# Side-chain replacements in a minibinder against a SiaC family protein

Target, a SiaC family regulatory phosphoprotein domain-containing protein from Bacteroidota: MEVLKLKGTNVSPEVKFDHIAMTFDISGYSRPENVRDFYLPILKWLEQFVVELSTNRPSISKPIAFNFRLIYFNSSSAKFIFDMITHINAIHAIKFPVMVNWYYDEDDEELKEAGEELSEMADFSFSYYEVKKAK

Starting minibinder, 64 residues: SRLERLLLRILTEYVNWLKENISERETVRGGEILMESMVKILERKGMYESANRVVKHFFKVLHQ

The two are predicted to dock like this:
Amino acid sequence: MEVLKLKGTNVSPEVKFDHIAMTFDISGYSRPENVRDFYLPILKWLEQFVVELSTNRPSISKPIAFNFRLIYFNSSSAKFIFDMITHINAIHAIKFPVMVNWYYDEDDEELKEAGEELSEMADFSFSYYEVKKAK
Amino acid sequence: SRLERLLLRILTEYVNWLKENISERETVRGGEILMESMVKILERKGMYESANRVVKHFFKVLHQ
């Protein structure tokens, strides 16, 4: 499998899932025109990553950390974020340590609450990080 | 519950998206796949009454 890189736009997140460096980041705005076409490659990549972990069983000393740095996502994107978290939970289910780091802008209580809601579907805890305004 | 409310909201929005963008047959199938995934999550957490409500809600939204 190859590293997943998608360039961000005004309506779609930047995605960099690097299974070699073990860095996994999704950032920006999510309101794509065809939400399914945008997210399907991401979900397929995650599915394959779970298969690779299950097959190869590498020694992992640090949790596999997924960084969600979304500024905003619309209701149609929420289904696909739910699916992403389902795949991340599958990593936990095959006994690899995993974490989700959920970033939210200072004073964005709705985005923080969205992370808290989504974390309830998982069998592992999210960590929450407040992003201070522009530096 | 908070989880149940989240899942019902996601299910409603996605089924409505399918109705607007995909054929009726594919809407039923796509909605069923999502609903079954949610039921598995809820049953894994022991939330069997919530799982039943998700199933009922799916068919309600499907027939709107």
């Amino acid at each position: 499998m190859e590293v997943l890189k998608l360039k961000g736009t005004n309506v779609s997140p930047e995605v960099k899932f690097d299974h070699i460096a073990m860095t996994f980041d999704i950032s920006g705005y999510s309101r794509p025109e065809n939400v399914r076409d945008f997210y399907l490659p991401i979900l397929k990549w995650l599915e394959q990553f779970v298969v690779e972990l299950s097959t190869n069983r590498p020694s992992i000393s640090k949790p596999i950390a997924f960084n969600f740095r979304l500024i905003y996502f619309n209701s149609s994107s929420a289904k696909f974020i739910f699916d992403m978290i389902t795949h991340i939970n599958a990593i936990h289910a095959i006994k690899f340590p995993v974490m989700v780091n959920w970033y939210y802008d200072e004073d964005d209580e709705e985005l923080k609450e969205a992370g808290e809601e989504l974390s309830e579907m998982a069998d592992f805890s999210f960590s929450y990080y407040e992003v201070k305004k522009a530096k | 519950s908070r989880l149940e409310r989240l899942l019902l909201r996601i299910l409603t929005e996605y089924v409505n998206w399918l109705k607007e963008n995909i054929s009726e047959r594919e809407t039923v199938r796509g909605g069923e796949i999502l609903m079954e995934s949610m039921v598995k999550i809820l049953e894994r957490k022991g939330m069997y009454e919530s799982a039943n409500r998700v199933v009922k809600h799916f068919f309600k939204v499907l027939h709107q």

The target site is mostly helical. It combines hydrophobic side chains (F80, F82, L118, M121) with an acidic stretch (E116, E117, E120, D123) and the basic residues R36 and K79. The binder meets it mainly through helices 1 and 2. All structures and outcomes described here are computed predictions, not measurements.

## 1. I to R at position 10

The interaction made by this variant is predicted to be far weaker than that of the starting sequence, which remains the working design. Binder I10 lies against target K79 and F82, whereas the R10 variant cannot be placed reliably. A positive charge is probably unwelcome between a lysine and an aromatic ring.

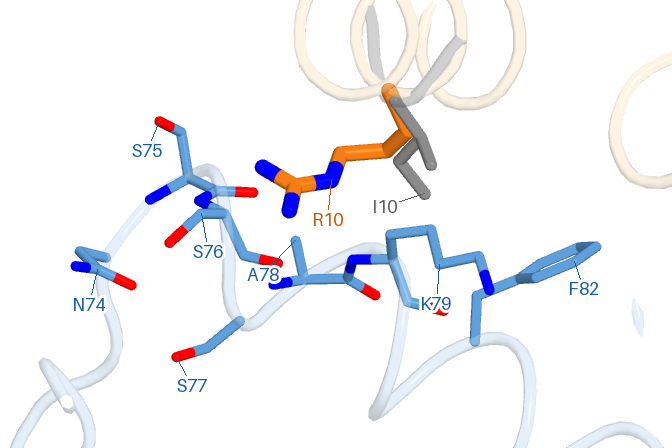
I to R at position 10, overlaid on the earlier pose, with the old side chain gray, the new one orange and target residues, including K79 and F82, blue. Only one of the repeated predictions is pictured each time, with dashes for its possible hydrogen bonds; the text counts only contacts that most of the models share.

## 2. E to A at position 20

Consider this replacement, which tends to leave predicted binding alone. Neither side chain makes lasting contact with the target from this helix 1 position, and the working design keeps E20.

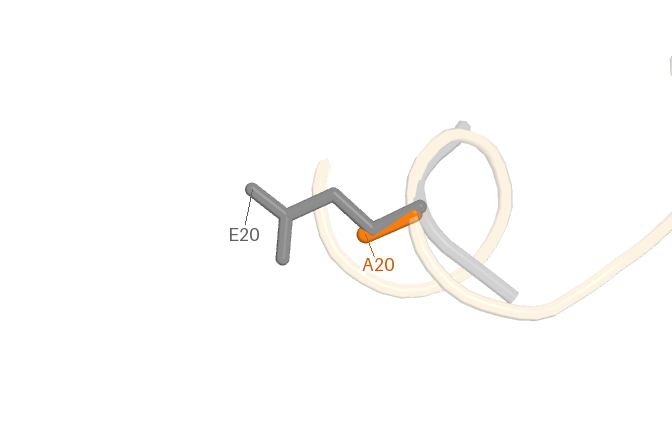
E to A at position 20, with no target residue near enough to draw.

## 3. Y to D at position 14

This replacement sharply reduces modelled affinity and is discarded. Binder Y14 rests against target K79 and F80, but with aspartate no dependable binding mode emerges. Although an acid could in principle pair with lysine, the broad ring seems to matter more.

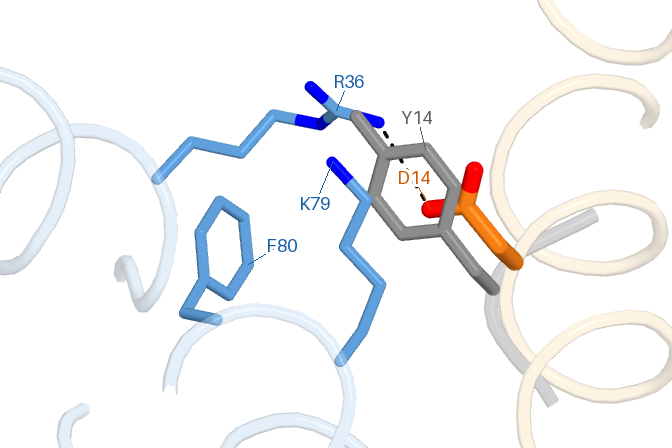
Y to D at position 14, with target R36, K79 and F80.

## 4. R to M at position 9

The variant's predicted affinity falls steeply, so R9 stays. This binder arginine forms a salt bridge with target E117. Methionine is also long but has no charge, which may explain why the binder's placement becomes uncertain.

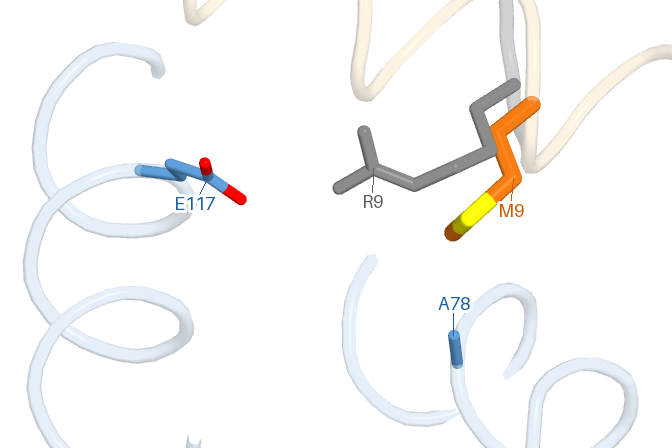
R to M at position 9, with target A78 and E117.

## 5. I to V at position 22 and K to R at position 45

The modelled interaction gains strength, and this variant becomes the working design. Binder K45 touches target M121, pairs with D123 and hydrogen-bonds to the backbone of E120 and A122. R45 keeps all of these and adds a bond to the target M121 backbone, plausibly because its guanidinium group spreads donors more widely.

Meanwhile, binder loop residue V22 only grazes target R36, where I22 packed, and binder L3 loses its backbone hydrogen bond to target E120. Neither replacement is tested alone, so neither can take the credit.

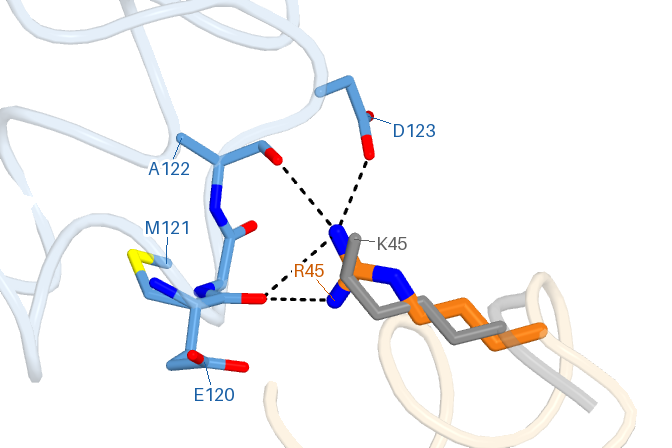
K to R at position 45, with target E120, M121, A122 and D123.

## 6. E to P at position 26

This replacement greatly worsens predicted binding and is dropped. Binder E26 only brushes target R36, yet the proline variant has no reliable pose. Proline lacks a backbone amide hydrogen and restricts backbone geometry, so it may disturb helix 2.

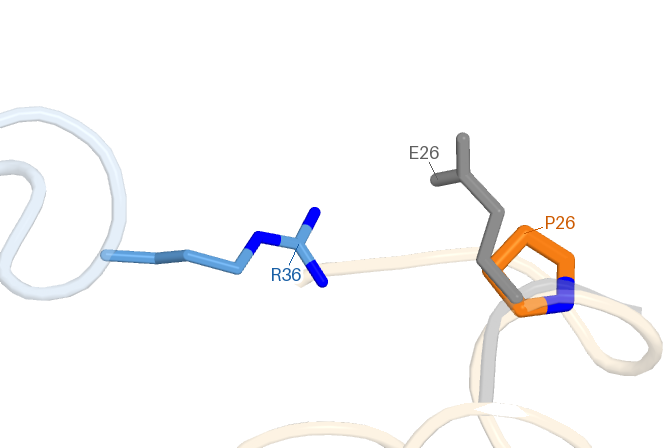
E to P at position 26, with target R36.

## 7. E to N at position 13

The replacement enhances predicted affinity and joins the working design. Both side chains lie against target S75, so the contacts do not explain the gain. A shorter, neutral amide may simply sit more comfortably beside the serine.

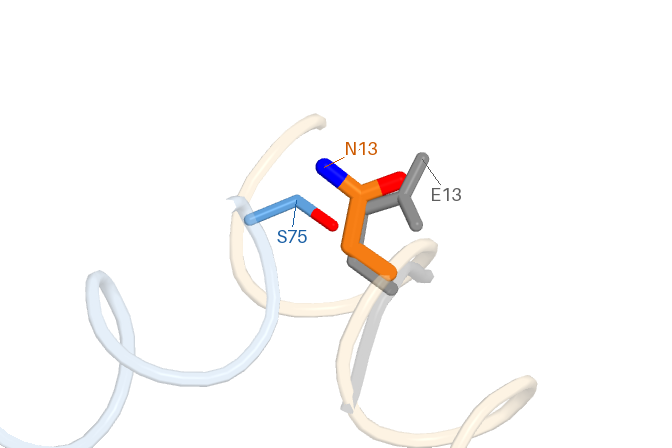
E to N at position 13, with target S75.

## 8. L to Q at position 3

The variant's computed affinity decreases sharply, and L3 is retained. Glutamine still meets target E120 and M121, but binder R2 loses its packing against target E116, and binder L6 parts from target L118. New contacts, from binder L7 to target M121 and binder W17 to target N34, do not compensate. A polar amide probably suits the target methionine less well than leucine does, and may shift helix 1.

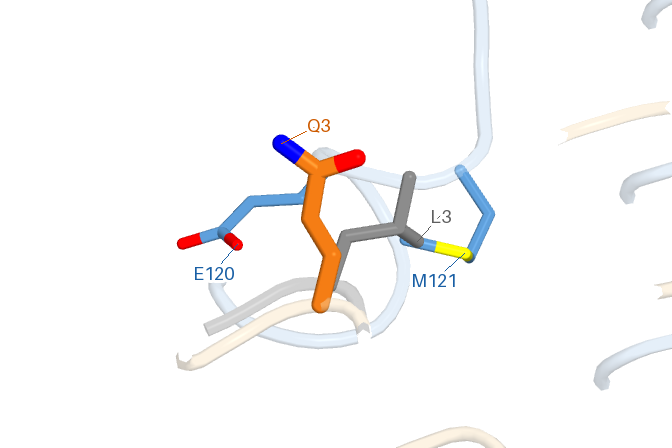
L to Q at position 3, with target E120 and M121.

## 9. G to D at position 30

The interaction is predicted to strengthen, and D30 enters the working design. Glycine makes no steady contact, whereas aspartate forms a salt bridge with target R36. Binder E26 now also packs and pairs with that arginine, although binder R2 loses its salt bridge to target E116. The likely benefit is that two acids, one helical turn apart, engage a previously underused positive charge.

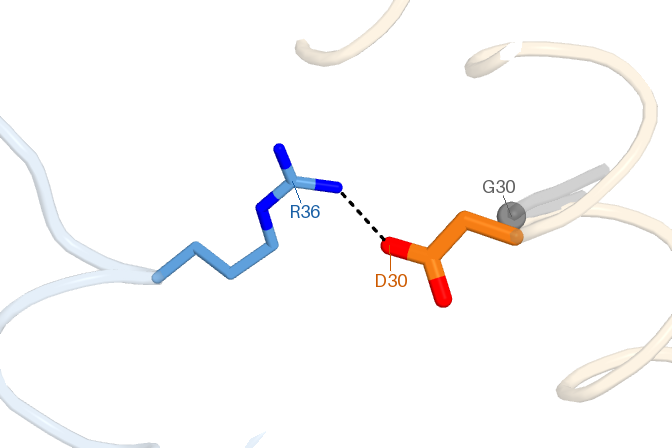
G to D at position 30, with target R36.

## 10. L to V at position 6 and M to Q at position 47

Consider this pair, which leaves expected binding about the same and is not adopted. The shorter binder V6 still touches target E117 but no longer reaches L118, while binder I41 gains contact with target M121. Binder loop position 47 has no steady target partner in either form.

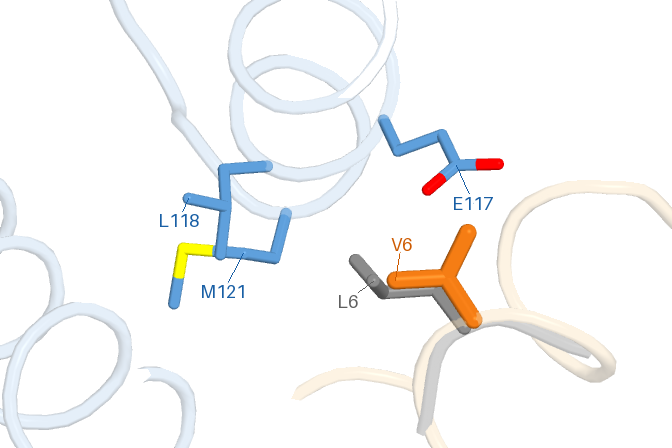
L to V at position 6, with target E117, L118 and M121.

## 11. R to H at position 9 and W to L at position 17

Together these replacements greatly reduce predicted affinity, and neither is kept. Binder H9 gives up the salt bridge to target E117 and merely skims S75. Binder W17 spans target V35, R36 and S76, of which the smaller leucine reaches only R36.

Target R36 gains a hydrogen bond from binder Y14 and packing from binder L18, but loses packing from binder E26. Binder L3 also recovers its backbone bond to target E120. The lost charge and the lost aromatic surface could both contribute to the decline.

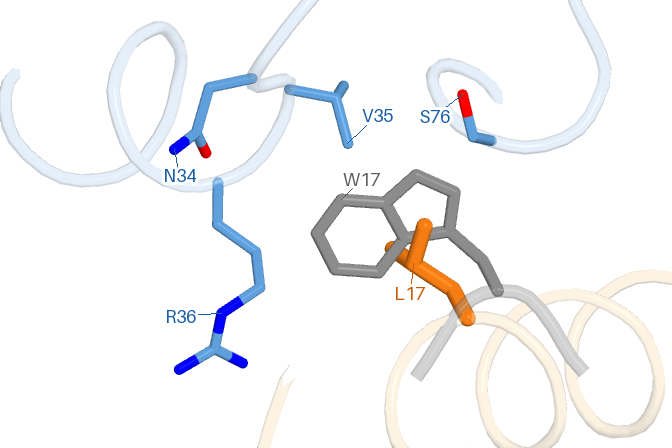
W to L at position 17, with target N34, V35, R36 and S76.

## 12. E to D at position 49 and H to N at position 63

The variant's modelled affinity is roughly maintained, and the working design is unchanged. Both positions lie in binder helix 3, and neither steadily engages the target before or after replacement.

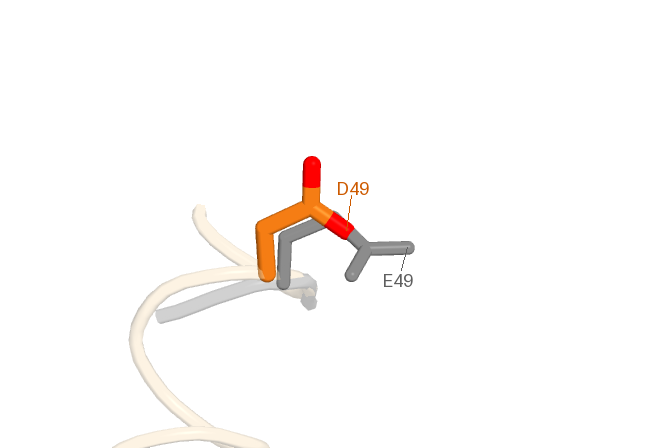
E to D at position 49, with no target residue close enough to show.

## 13. L to A at position 8

The predicted interaction keeps about the strength of the working design, which retains L8. Although its helix 1 neighbours contact the target, neither leucine nor alanine does so consistently here, suggesting that this position points away from the site.

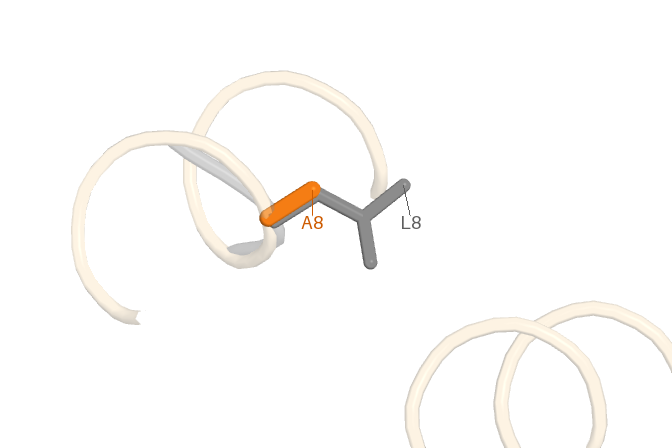
L to A at position 8, with no target residue within drawing range.

## 14. R to V at position 9

This replacement worsens predicted binding and is set aside. Valine loses the salt bridge to target E117 and finds no other partner. Binder R2 pairs again with target E116 and binder I41 meets target M121, without making up the loss. As with methionine, the missing positive charge is the likely cause, though the contacts do not show why valine costs less.

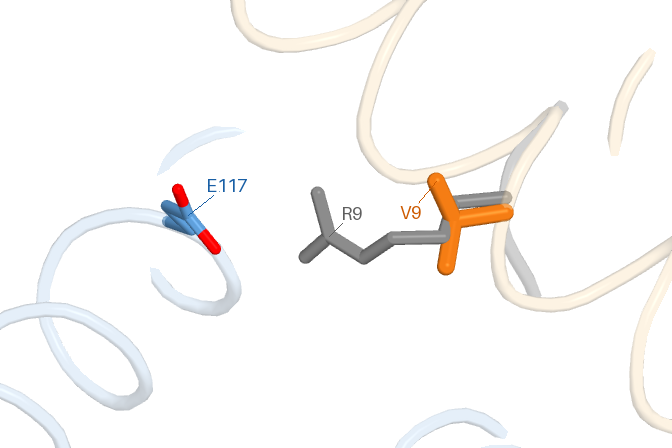
R to V at position 9, with target E117.

## 15. L to V at position 6

On its own, this replacement is about neutral for computed affinity, and L6 stays. Valine again keeps target E117 and loses L118, while binder R2 regains its salt bridge to target E116. Leucine's extra reach appears dispensable.

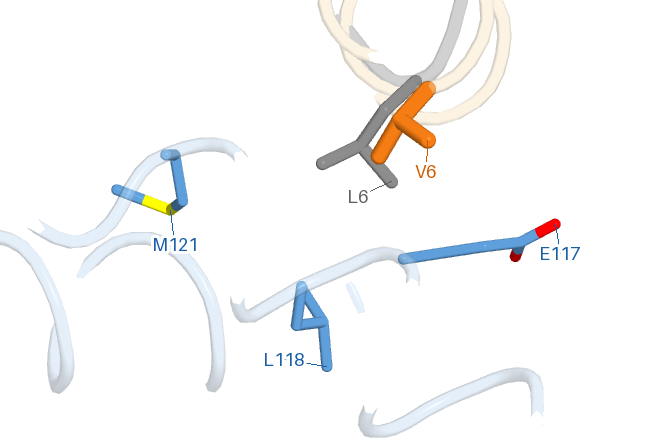
L to V at position 6, with target E117, L118 and M121.

## 16. L to V at position 6 and R to S at position 44

Predicted affinity is approximately maintained, and the pair is not carried forward. Binder V6 loses target L118 as before, and binder I41 gains target M121. In helix 2, serine removes the salt bridge from binder R44 to target D123. That loss may be tolerated because binder R45 pairs with the same aspartate.

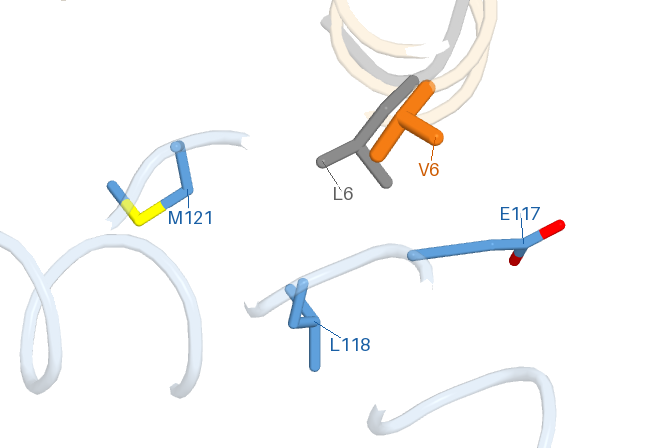
L to V at position 6, beside target E117, L118 and M121.

## The final design and what the target favors

The best design is variant 9, predicted to bind far better than the start. It carries E to N at position 13, I to V at position 22, G to D at position 30 and K to R at position 45.

Final sequence: SRLERLLLRILTNYVNWLKENVSERETVRDGEILMESMVKILERRGMYESANRVVKHFFKVLHQ

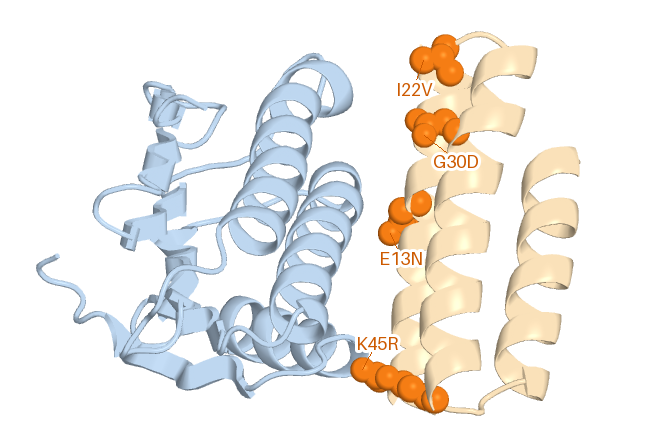
The final complex, with the target pale blue, the binder pale orange and side chains that differ from the start as orange spheres.

The predictions favor a hydrophobic and aromatic face on binder helix 1: L3 against target M121, I10 against target K79 and F82, and Y14 against target K79 and F80. Binder L7, L34, M38 and I41 also surround target F82. Binder W17 covers target V35, R36 and S76, although its contribution is not isolated.

Around this core, they favor complementary charges: binder R9 for target E117, and binder D30 with E26 for target R36. Neutral asparagine is preferred to glutamate at binder position 13. Binder R45, which engages target D123 and the adjacent backbone, is favored in combination with V22.

The modelled results argue against a polar side chain at binder position 3, charges at 10 or 14, loss of arginine at 9 and proline at 26. They tolerate valine at 6, even alongside serine at 44, and show little effect from the replacements at 8, 20, 47, 49 and 63, none of which creates a steady target contact.